The target is a BppU N-terminal domain-containing protein from an Acidobacteriota bacterium, possibly just one domain of it: MPAGIYNFTCDQGATFERVIEITNYDDSIVDLSGKTGRMQVRKDIESASALIELTTENNRMTFDSNAGSITLLISAADTAALQFSGIYDLEVVSSDGTVDRVLQGIFDLDENVTT

The starting antibody Fv, numbered sequentially along VH and along VL, is: VH: QVQLQESGPGLVAPSQSLSITCTVSGFSLTSSLVNWVRQPPGKGLEWLGMINFKGLTVYNSALKSRLSISKDNSKSQVFLKMNSLHTDDTARYYCARYGEYGMDYWGQGTTVTVSS VL: DIVLTQSPASLSASVGETVTITCRASGNIYSDLAWYQQKQGKSPQLLVYYANKLEDGVPSRFSGSGSGTQYSLKINSLQPDDFGSYYCQHDLDETTFGGGTKLEIK

In silico complex, binder last:
Amino acid sequence: MPAGIYNFTCDQGATFERVIEITNYDDSIVDLSGKTGRMQVRKDIESASALIELTTENNRMTFDSNAGSITLLISAADTAALQFSGIYDLEVVSSDGTVDRVLQGIFDLDENVTT
Amino acid sequence: QVQLQESGPGLVAPSQSLSITCTVSGFSLTSSLVNWVRQPPGKGLEWLGMINFKGLTVYNSALKSRLSISKDNSKSQVFLKMNSLHTDDTARYYCARYGEYGMDYWGQGTTVTVSS
Amino acid sequence: DIVLTQSPASLSASVGETVTITCRASGNIYSDLAWYQQKQGKSPQLLVYYANKLEDGVPSRFSGSGSGTQYSLKINSLQPDDFGSYYCQHDLDETTFGGGTKLEIK
């Protein structure tokens, strides 16, 4: 299944929290039970390292299997420390090691103090 | 080697302003975030604010009206200014670098006493 | 804003004992919690980040745990150098320290 396209706007210095609902082609809830997630934000496709990584293991990503939703979370300190906007993808990893890329897009930093 | 060092006035009268300079070495202010933290005598740590690499500032909401943080990248200096001092502002003032995971390098701190 | 409440405020223990210090958040902080050690007369030092990750150079007898609103720092086999004050801190929203725990030699 091809990745969905979604662009995020992140207000620097503020907490970033987004809830993403993932559905199958038939609009049924995606089964996230027993799965892990990874989202890397990179300055551009050529960048060797991520600007920030959100995973189910570093508490920046939480799965709600009942709702079929993914919560992304970056602390206010970490959003203040980001230098660049970037591109991202979000992957869901099944217990058997299968990797599904479910989202991709732009991660845009908004440097305005009043939004 | 990463270092931060605070320099302040020592003694300041009430109602006056406090100015503290944090001089850094071993890293660039153009790619880093610096915090200010204070500690009153015998008490805990209180975060005051921060400045990031582009000059974005965030302040402790309770103190925001009296605080100003700025920097000079070419001098490797970060500045804290606090207006309308009270005796309750007597504390040791620290600057600290925010690393990848938290405040990983701290200055020695400088003591400021607010007294007439 | 999310506040941190540490307990106990002070603790007396002997060298070789194991102690646990707790930090309670007034709301979920998603393991965005650090622990700092401050020896008397010194600057704070980062010990633990993300609730349970040790900063480089920190002895393995320190360990952090917890999630949600409840977090702990455990110090196994206390050494003389471990006495001082300990602070929890989050920066999920406004950076906030707990009130501190003073660990004293018995």
């Amino acid at each position: 299944m091809p990745a969905g396209i979604y662009n995020f706007t992140c207000d620097q210095g503020a907490t970033f929290e987004r809830v993403i609902e993932i559905t199958n082609y038939d609009d049924s809830i995606v089964d996230l039970s027993g799965k892990t997630g990874r989202m890397q934000v990179r300055k551009d496709i050529e960048s060797a390292s991520a600007l920030i990584e959100l995973t189910t293991e570093n508490n920046r990503m939480t799965f709600d299997s009942n709702a079929g939703s993914i919560t992304l979370l970056i602390s206010a300190a970490d959003t203040a420390a980001l230098q660049f906007s970037g591109i991202y993808d979000l992957e869901v990893v099944s217990s058997d090691g299968t990797v599904d890329r479910v989202l991709q897009g732009i991660f845009d930093l908004d440097e305005n103090v009043t939004t | 080697q990463v270092q931060l060092q605070e320099s302040g006035p020592g003694l300041v009268a009430p109602s006056q302003s406090l100015s503290i300079t944090c001089t850094v070495s071993g890293f660039s202010l153009t790619s880093s975030l610096v915090n200010w933290v204070r500690q009153p005598p015998g008490k805990g740590l209180e975060w005051l604010g921060m400045i990031n690499f582009k000059g974005l500032t965030v302040y402790n909401s309770a103190l925001k009206s009296r605080l100003s943080i700025s920097k000079d990248n070419s001098k490797s200096q970060v500045f804290l200014k606090m207006n309308s001092l009270h005796t309750d502002d007597t504390a040791r003032y620290y600057c600290a670098r925010y690393g990848e995971y938290g405040m990983d390098y701290w200055g020695q701190g400088t003591t400021v006493t607010v007294s007439s | 804003d999310i506040v941190l409440t540490q307990s106990p405020a002070s603790l007396s223990a002997s060298v070789g004992e194991t102690v646990t210090i707790t930090c309670r958040a007034s709301g979920n902080i998603y393991s965005d919690l650090a622990w700092y050690q401050q020896k008397q007369g010194k600057s704070p030092q980062l010990l633990v980040y993300y609730a349970n990750k040790l900063e480089d150079g920190v002895p393995s007898r320190f360990s952090g745990s917890g999630s949600g609103t409840q977090y702990s720092l455990k110090i196994n086999s206390l050494q003389p150098d471990d006495f001082g004050s300990y602070y929890c801190q989050h920066d999920l929203d406004e950076t906030t320290f707990g009130g501190g725990t003073k660990l004293e030699i018995k």

Every structure and outcome here comes from computational prediction, with no assay behind it.

Is the VH L33->V variant predicted to bind less well than the starting design? No, comparable binding is expected. In CDR-H1, L33 rests against target A80 and A81. The shorter valine reaches only A81, and VH M50 also loses touch with A80, yet a smaller hydrophobic side chain seems adequate. The starting design remains the incumbent.

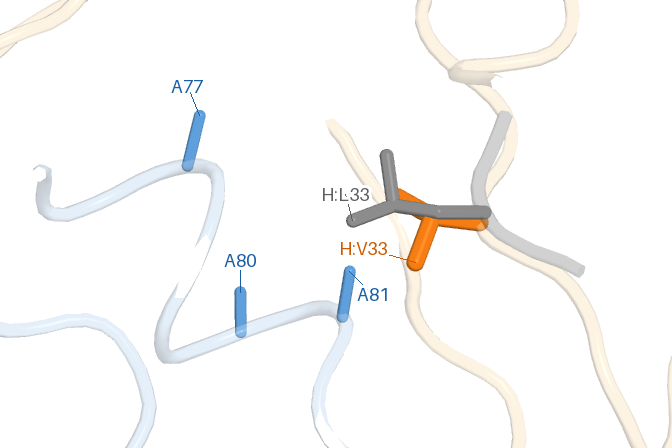
VH L33->V near target A77, A80 and A81, with the old side chain gray, the new one orange and target residues blue. Each close-up shows one of several predicted models, with close polar atoms joined by dashes; the text follows the consensus of the predictions, so the two can differ.

How would VH Y98->R change predicted engagement with the target? It strengthens engagement, and this design becomes the incumbent. The CDR-H3 tyrosine lies against target A77 and A81 and hydrogen-bonds to D78. Arginine gives up that packing but forms a salt bridge with D78. Pairing opposite charges apparently outweighs the loss, even though VL S31 also eases away from target N59.

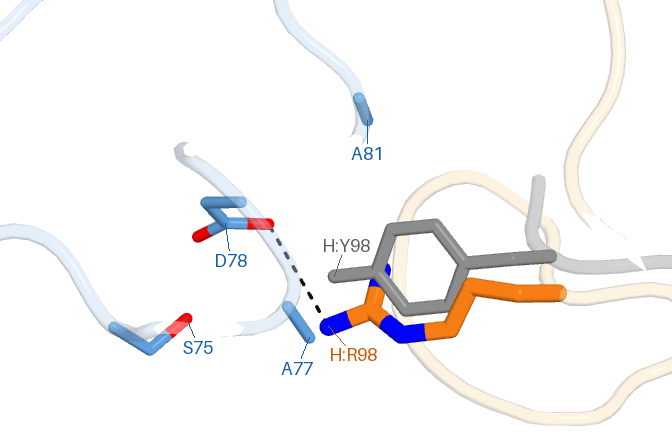
VH Y98->R with target S75, A77, D78 and A81.

Does VL S31->A impair predicted binding? No, binding is left about the same. This CDR-L1 residue only grazes target N59 as either serine or alanine, so the hydroxyl seems to contribute little. The mutation is not kept.

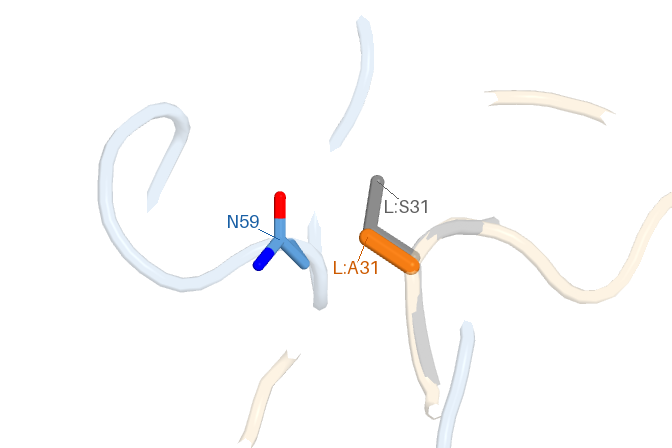
VL S31->A beside target N59.

If we make VH R98->Y / VL D91->T, do we lose predicted affinity? Yes, it falls steeply, and the incumbent stands. No reliable binding arrangement emerges. The reversion removes the salt bridge to target D78, while D91 in CDR-L3 normally makes a main-chain hydrogen bond with target A76 and lies against A77. This design is simply the starting one with T91, and the starting one does dock, which implicates the threonine. Its branched side chain may disturb the loop.

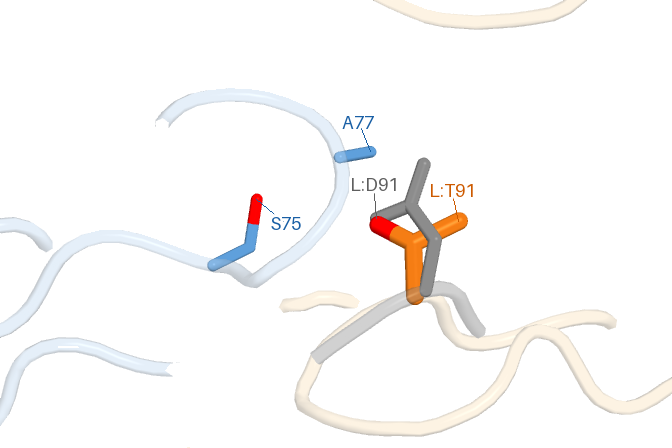
VL D91->T with target S75 and A77.

Should VH L56->F / VH E100->R / VL Y30->L be considered a predicted gain-of-binding variant? No, it is expected to lose binding heavily and is dropped. In the incumbent, L56 in CDR-H2 contacts target Q12, E100 in CDR-H3 skims D78, and Y30 in CDR-L1 leans on L73. The variant cannot be placed with confidence, so the added bulk, the charge reversal and the lost aromatic ring cannot be judged separately.

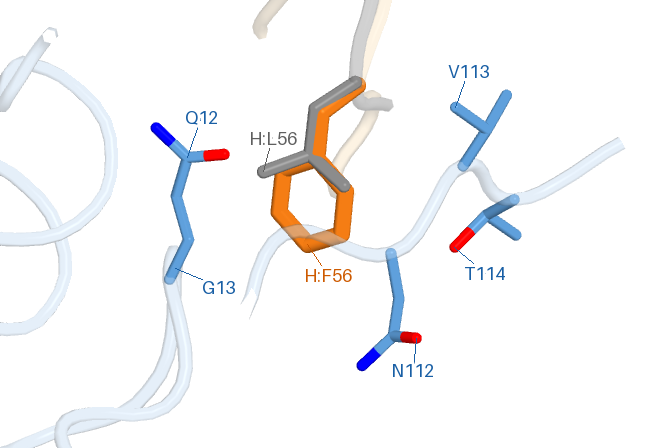
VH L56->F with target Q12, G13, N112, V113 and T114.

In which direction does VL D32->N shift predicted affinity? Upward, giving a new incumbent. This CDR-L1 residue has only a glancing contact with target S75 before and after, so the contacts do not explain the gain. Asparagine keeps the shape of aspartate without its charge, which may help near the acidic target D78.

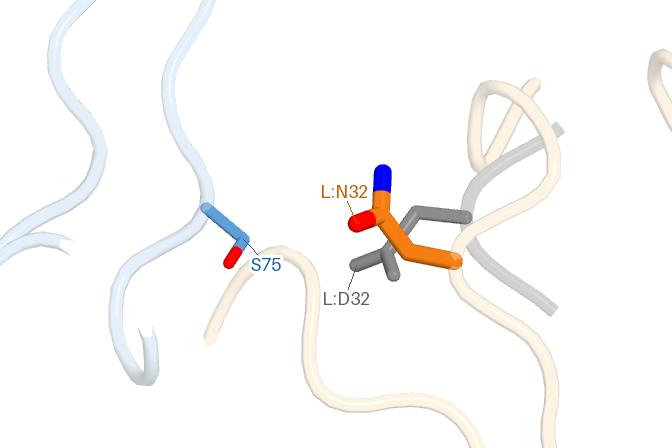
VL D32->N beside target S75.

Is VL Y30->S / VL S31->W / VL L92->M expected to bind less well than the incumbent? Yes, weaker binding is predicted, and the design is set aside. Serine only brushes target L73, where the tyrosine ring sat firmly, while W31 gains contact with N59. In CDR-L3, M92 preserves the backbone hydrogen bonds to target T15 and A76 and stays against L73, but trades packing on T15 for S75. Thinner cover over L73 is a plausible cause, though no mutation is isolated.

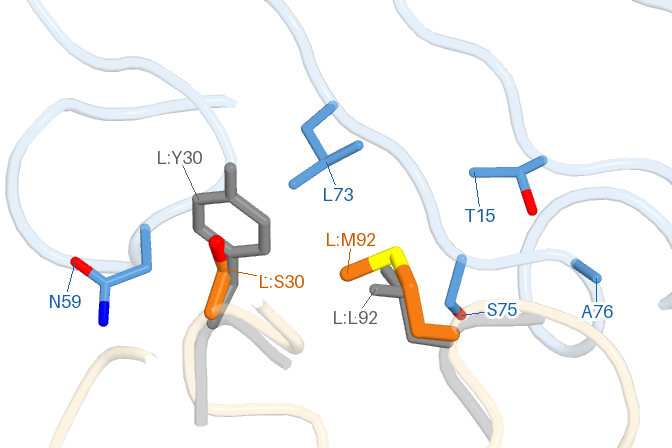
VL L92->M and VL Y30->S with target T15, N59, L73, S75 and A76.

How would VH R98->M / VL D93->Q change predicted engagement? It weakens engagement greatly, so neither mutation is kept. Methionine is long like arginine but uncharged: the salt bridge to target D78 disappears, and contact with A77 becomes faint. Position 93 in CDR-L3 stays on the fringe of target T15 and A76 either way. The lost charge pair is the likelier explanation, although Q93 could contribute.

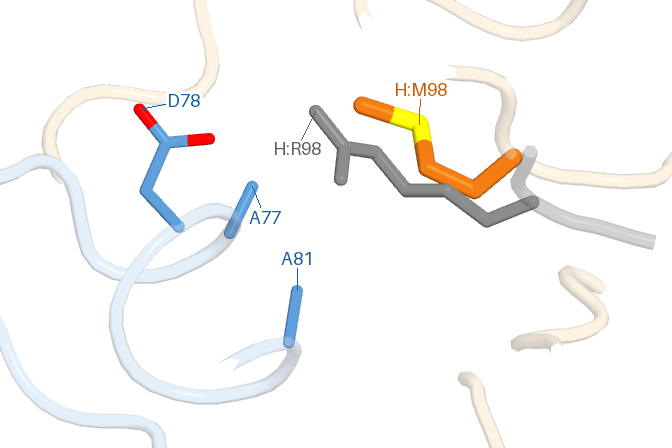
VH R98->M with target A77, D78 and A81.

Does VH L33->D impair predicted binding? Yes, severely, and the incumbent is unchanged. The model no longer settles on a complex. Leucine covers target A80 and A81, whose methyl groups offer a carboxylate nothing in exchange for the water it would shed. Since valine is tolerated here, this position appears to need nonpolar character more than an exact size.

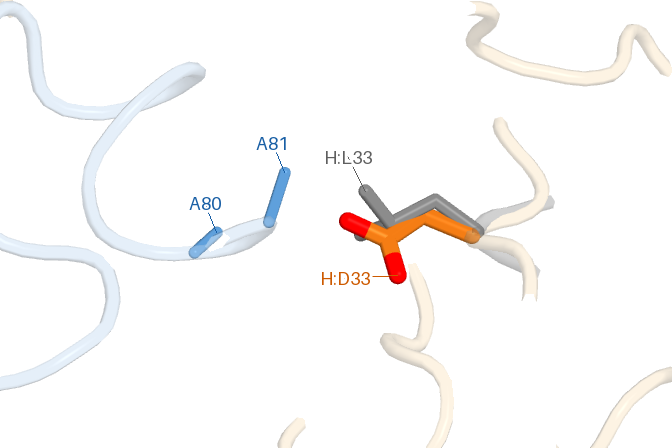
VH L33->D with target A80 and A81.

If we make VH L56->T / VL Y30->D / VL N32->F, do we lose predicted affinity? Yes, it drops sharply, and the design is discarded. No dependable complex is predicted. The mutations shorten the side chain touching target Q12, replace the ring on L73 with a charge, and put a large ring where a small amide borders S75. Any of these could be responsible.

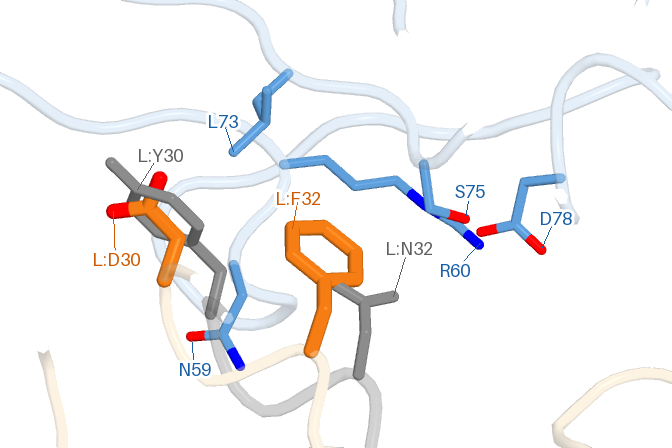
VL N32->F and VL Y30->D with target N59, R60, L73, S75 and D78.

Should VH L56->V be considered a predicted gain-of-binding variant? No, it is about neutral and does not displace the incumbent. Valine contacts target E111 where leucine met Q12. VH V58 also comes up against target G13, and VL D91 gains a main-chain hydrogen bond with A77. These rearrangements seem to balance out.

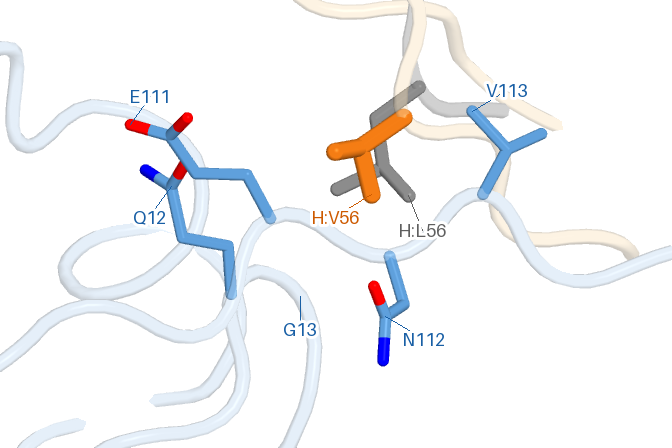
VH L56->V with target Q12, G13, E111, N112 and V113.

In which direction does VH F53->H / VH L56->V shift predicted affinity? Upward, and both mutations enter the incumbent. In CDR-H2, F53 lies across target A81, L82 and Q83. Histidine stays against Q83 and hydrogen-bonds to the backbone of L82, which a phenyl ring cannot do. Hydrogen bonds also form from the VH S31 backbone to target Q83 and from VL Y50 to D78. V56 again meets target E111, and because it is neutral alone, the gain points to histidine.

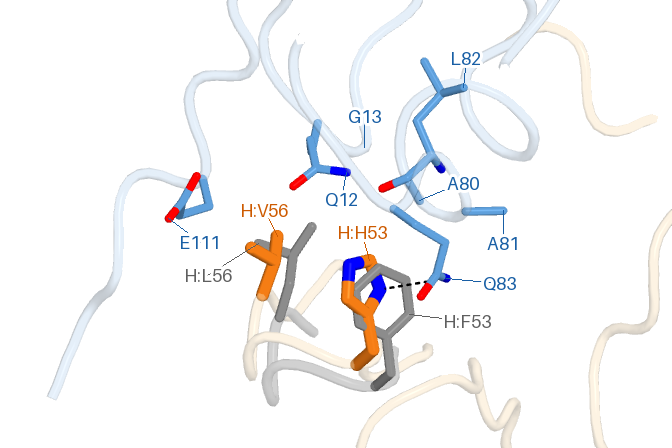
VH F53->H and VH L56->V with target Q12, G13, A80, A81, L82, Q83 and E111.

Is VH K54->N / VL S31->A / VL L92->W predicted to bind less well than the incumbent? No, better binding is expected, and all three are carried forward. In CDR-H2, N54 exchanges lysine's salt bridge with target E111 for hydrogen bonds to E111 and Q12, and VH N52 and V56 now reach Q12 too. W92 retains its backbone hydrogen bonds and extends its packing from target L73 and S75 to T15 and I74. VL A31 and N32 settle against target N59 and S75, respectively. Alanine alone was neutral earlier, so the polar network and the broad indole ring are the likelier contributors, in unknown shares.

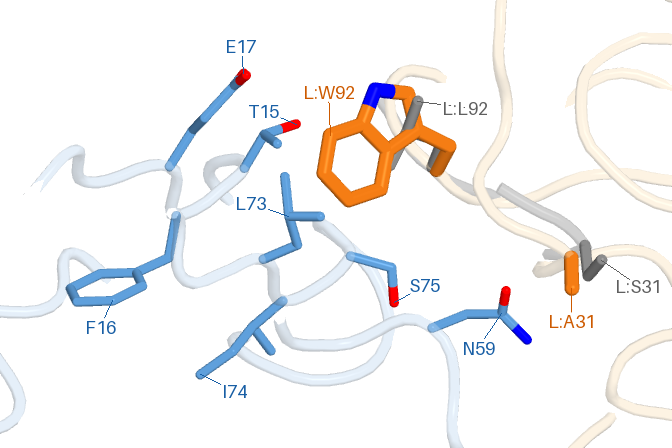
VL L92->W and VL S31->A with target T15, F16, E17, N59, L73, I74 and S75.

How would VH M50->S / VH V56->I / VL D93->L change predicted engagement? It weakens engagement drastically, and the incumbent holds. The prediction yields no trustworthy placement. Serine is probably too short to replace M50 of CDR-H2 against target A80, isoleucine adds bulk by Q12, and leucine removes a charge near T15 and A76. Their effects cannot be untangled.

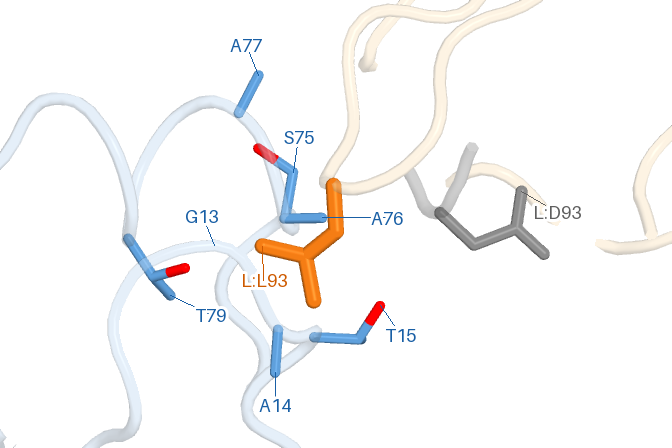
VL D93->L, overlaid on the earlier design's pose, with target G13, A14, T15, S75, A76, A77 and T79.

Does VH E100->S impair predicted binding? No, binding is left essentially intact, and the incumbent stays. Both glutamate and serine have only marginal contact with target D78. Removing a negative charge near an acidic residue might seem helpful, but this one is probably too peripheral to matter.

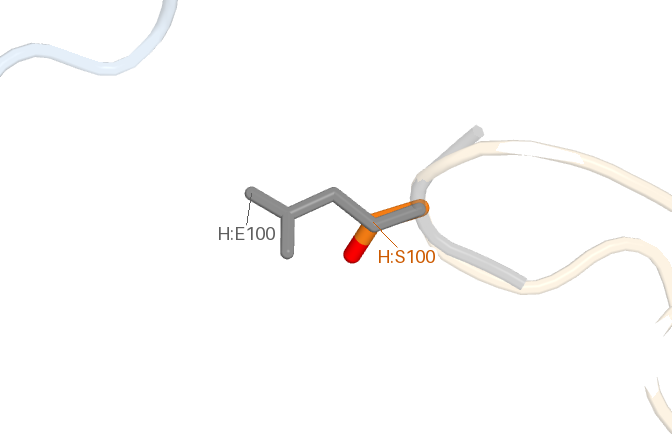
VH E100->S, with no target residue close enough to be drawn.

If we make VH S31->D, do we lose predicted affinity? No, affinity is roughly kept, though the mutation is not adopted. This CDR-H1 residue hydrogen-bonds to target Q83 through its backbone, which aspartate supplies just as serine does.

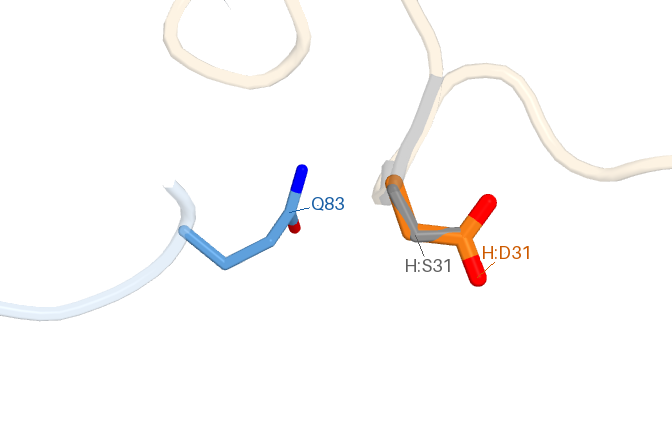
VH S31->D beside target Q83.

Should VL Y30->F / VL D91->L / VL D93->S be considered a predicted gain-of-binding variant? No, a large loss is expected, and the design is rejected. No convincing complex forms. Phenylalanine retains a ring for target L73, and D93 is only lightly engaged, whereas D91 lies against target A77 and bonds to its main chain. The earlier result with threonine makes position 91 the leading suspect, without settling the matter.

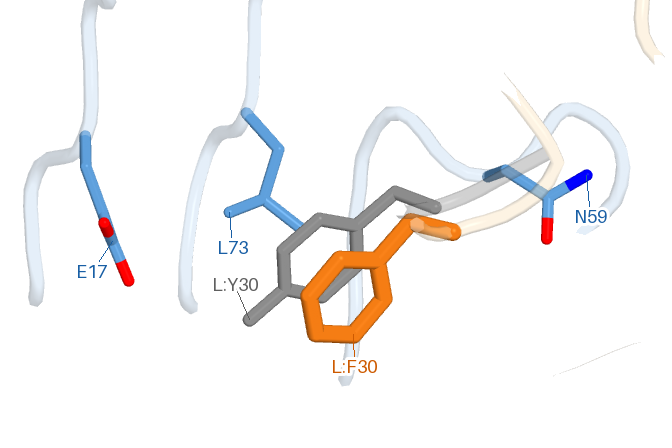
VL Y30->F, overlaid on the earlier design's pose, with target E17, N59 and L73.

The best design overall carries VH F53->H / K54->N / L56->V / Y98->R and VL S31->A / D32->N / L92->W. It has a confidently modelled interface and is predicted to bind far better than the starting design. Its sequence is: VH: QVQLQESGPGLVAPSQSLSITCTVSGFSLTSSLVNWVRQPPGKGLEWLGMINHNGVTVYNSALKSRLSISKDNSKSQVFLKMNSLHTDDTARYYCARRGEYGMDYWGQGTTVTVSS VL: DIVLTQSPASLSASVGETVTITCRASGNIYANLAWYQQKQGKSPQLLVYYANKLEDGVPSRFSGSGSGTQYSLKINSLQPDDFGSYYCQHDWDETTFGGGTKLEIK

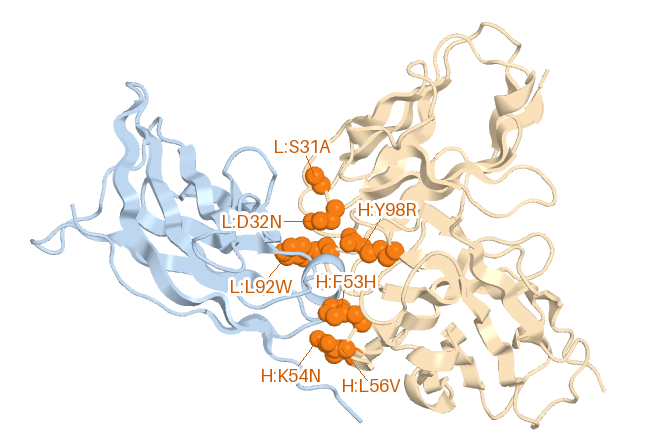
The whole final complex, with the target pale blue, the binder pale orange and side chains that differ from the start as orange spheres.

Around the target helix from A76 to A81, the predictions favor arginine at VH 98 to pair with D78, and nonpolar side chains at VH 33 and 50 to cover A80 and A81. Beside the helix they favor hydrogen bonding: VH H53 to target L82 and Q83, VH N52 and N54 toward Q12 and E111, and VL Y50 to R60 and D78. Over target L73 the best design places aromatic rings, VL Y30 and W92, with neutral VL N32 next to S75, while the backbone of VL 91 and 92 holds target T15, A76 and A77.

VH 31, VH 100 and VL 31 tolerate the single mutations tried, and VH 56 accepts leucine or valine. The predictions argue against putting an acid at VH 33, giving up the charge at VH 98 or replacing VL D91. Every design that alters VL Y30 or D93 also fares worse, but always alongside other mutations, so those cautions are less certain.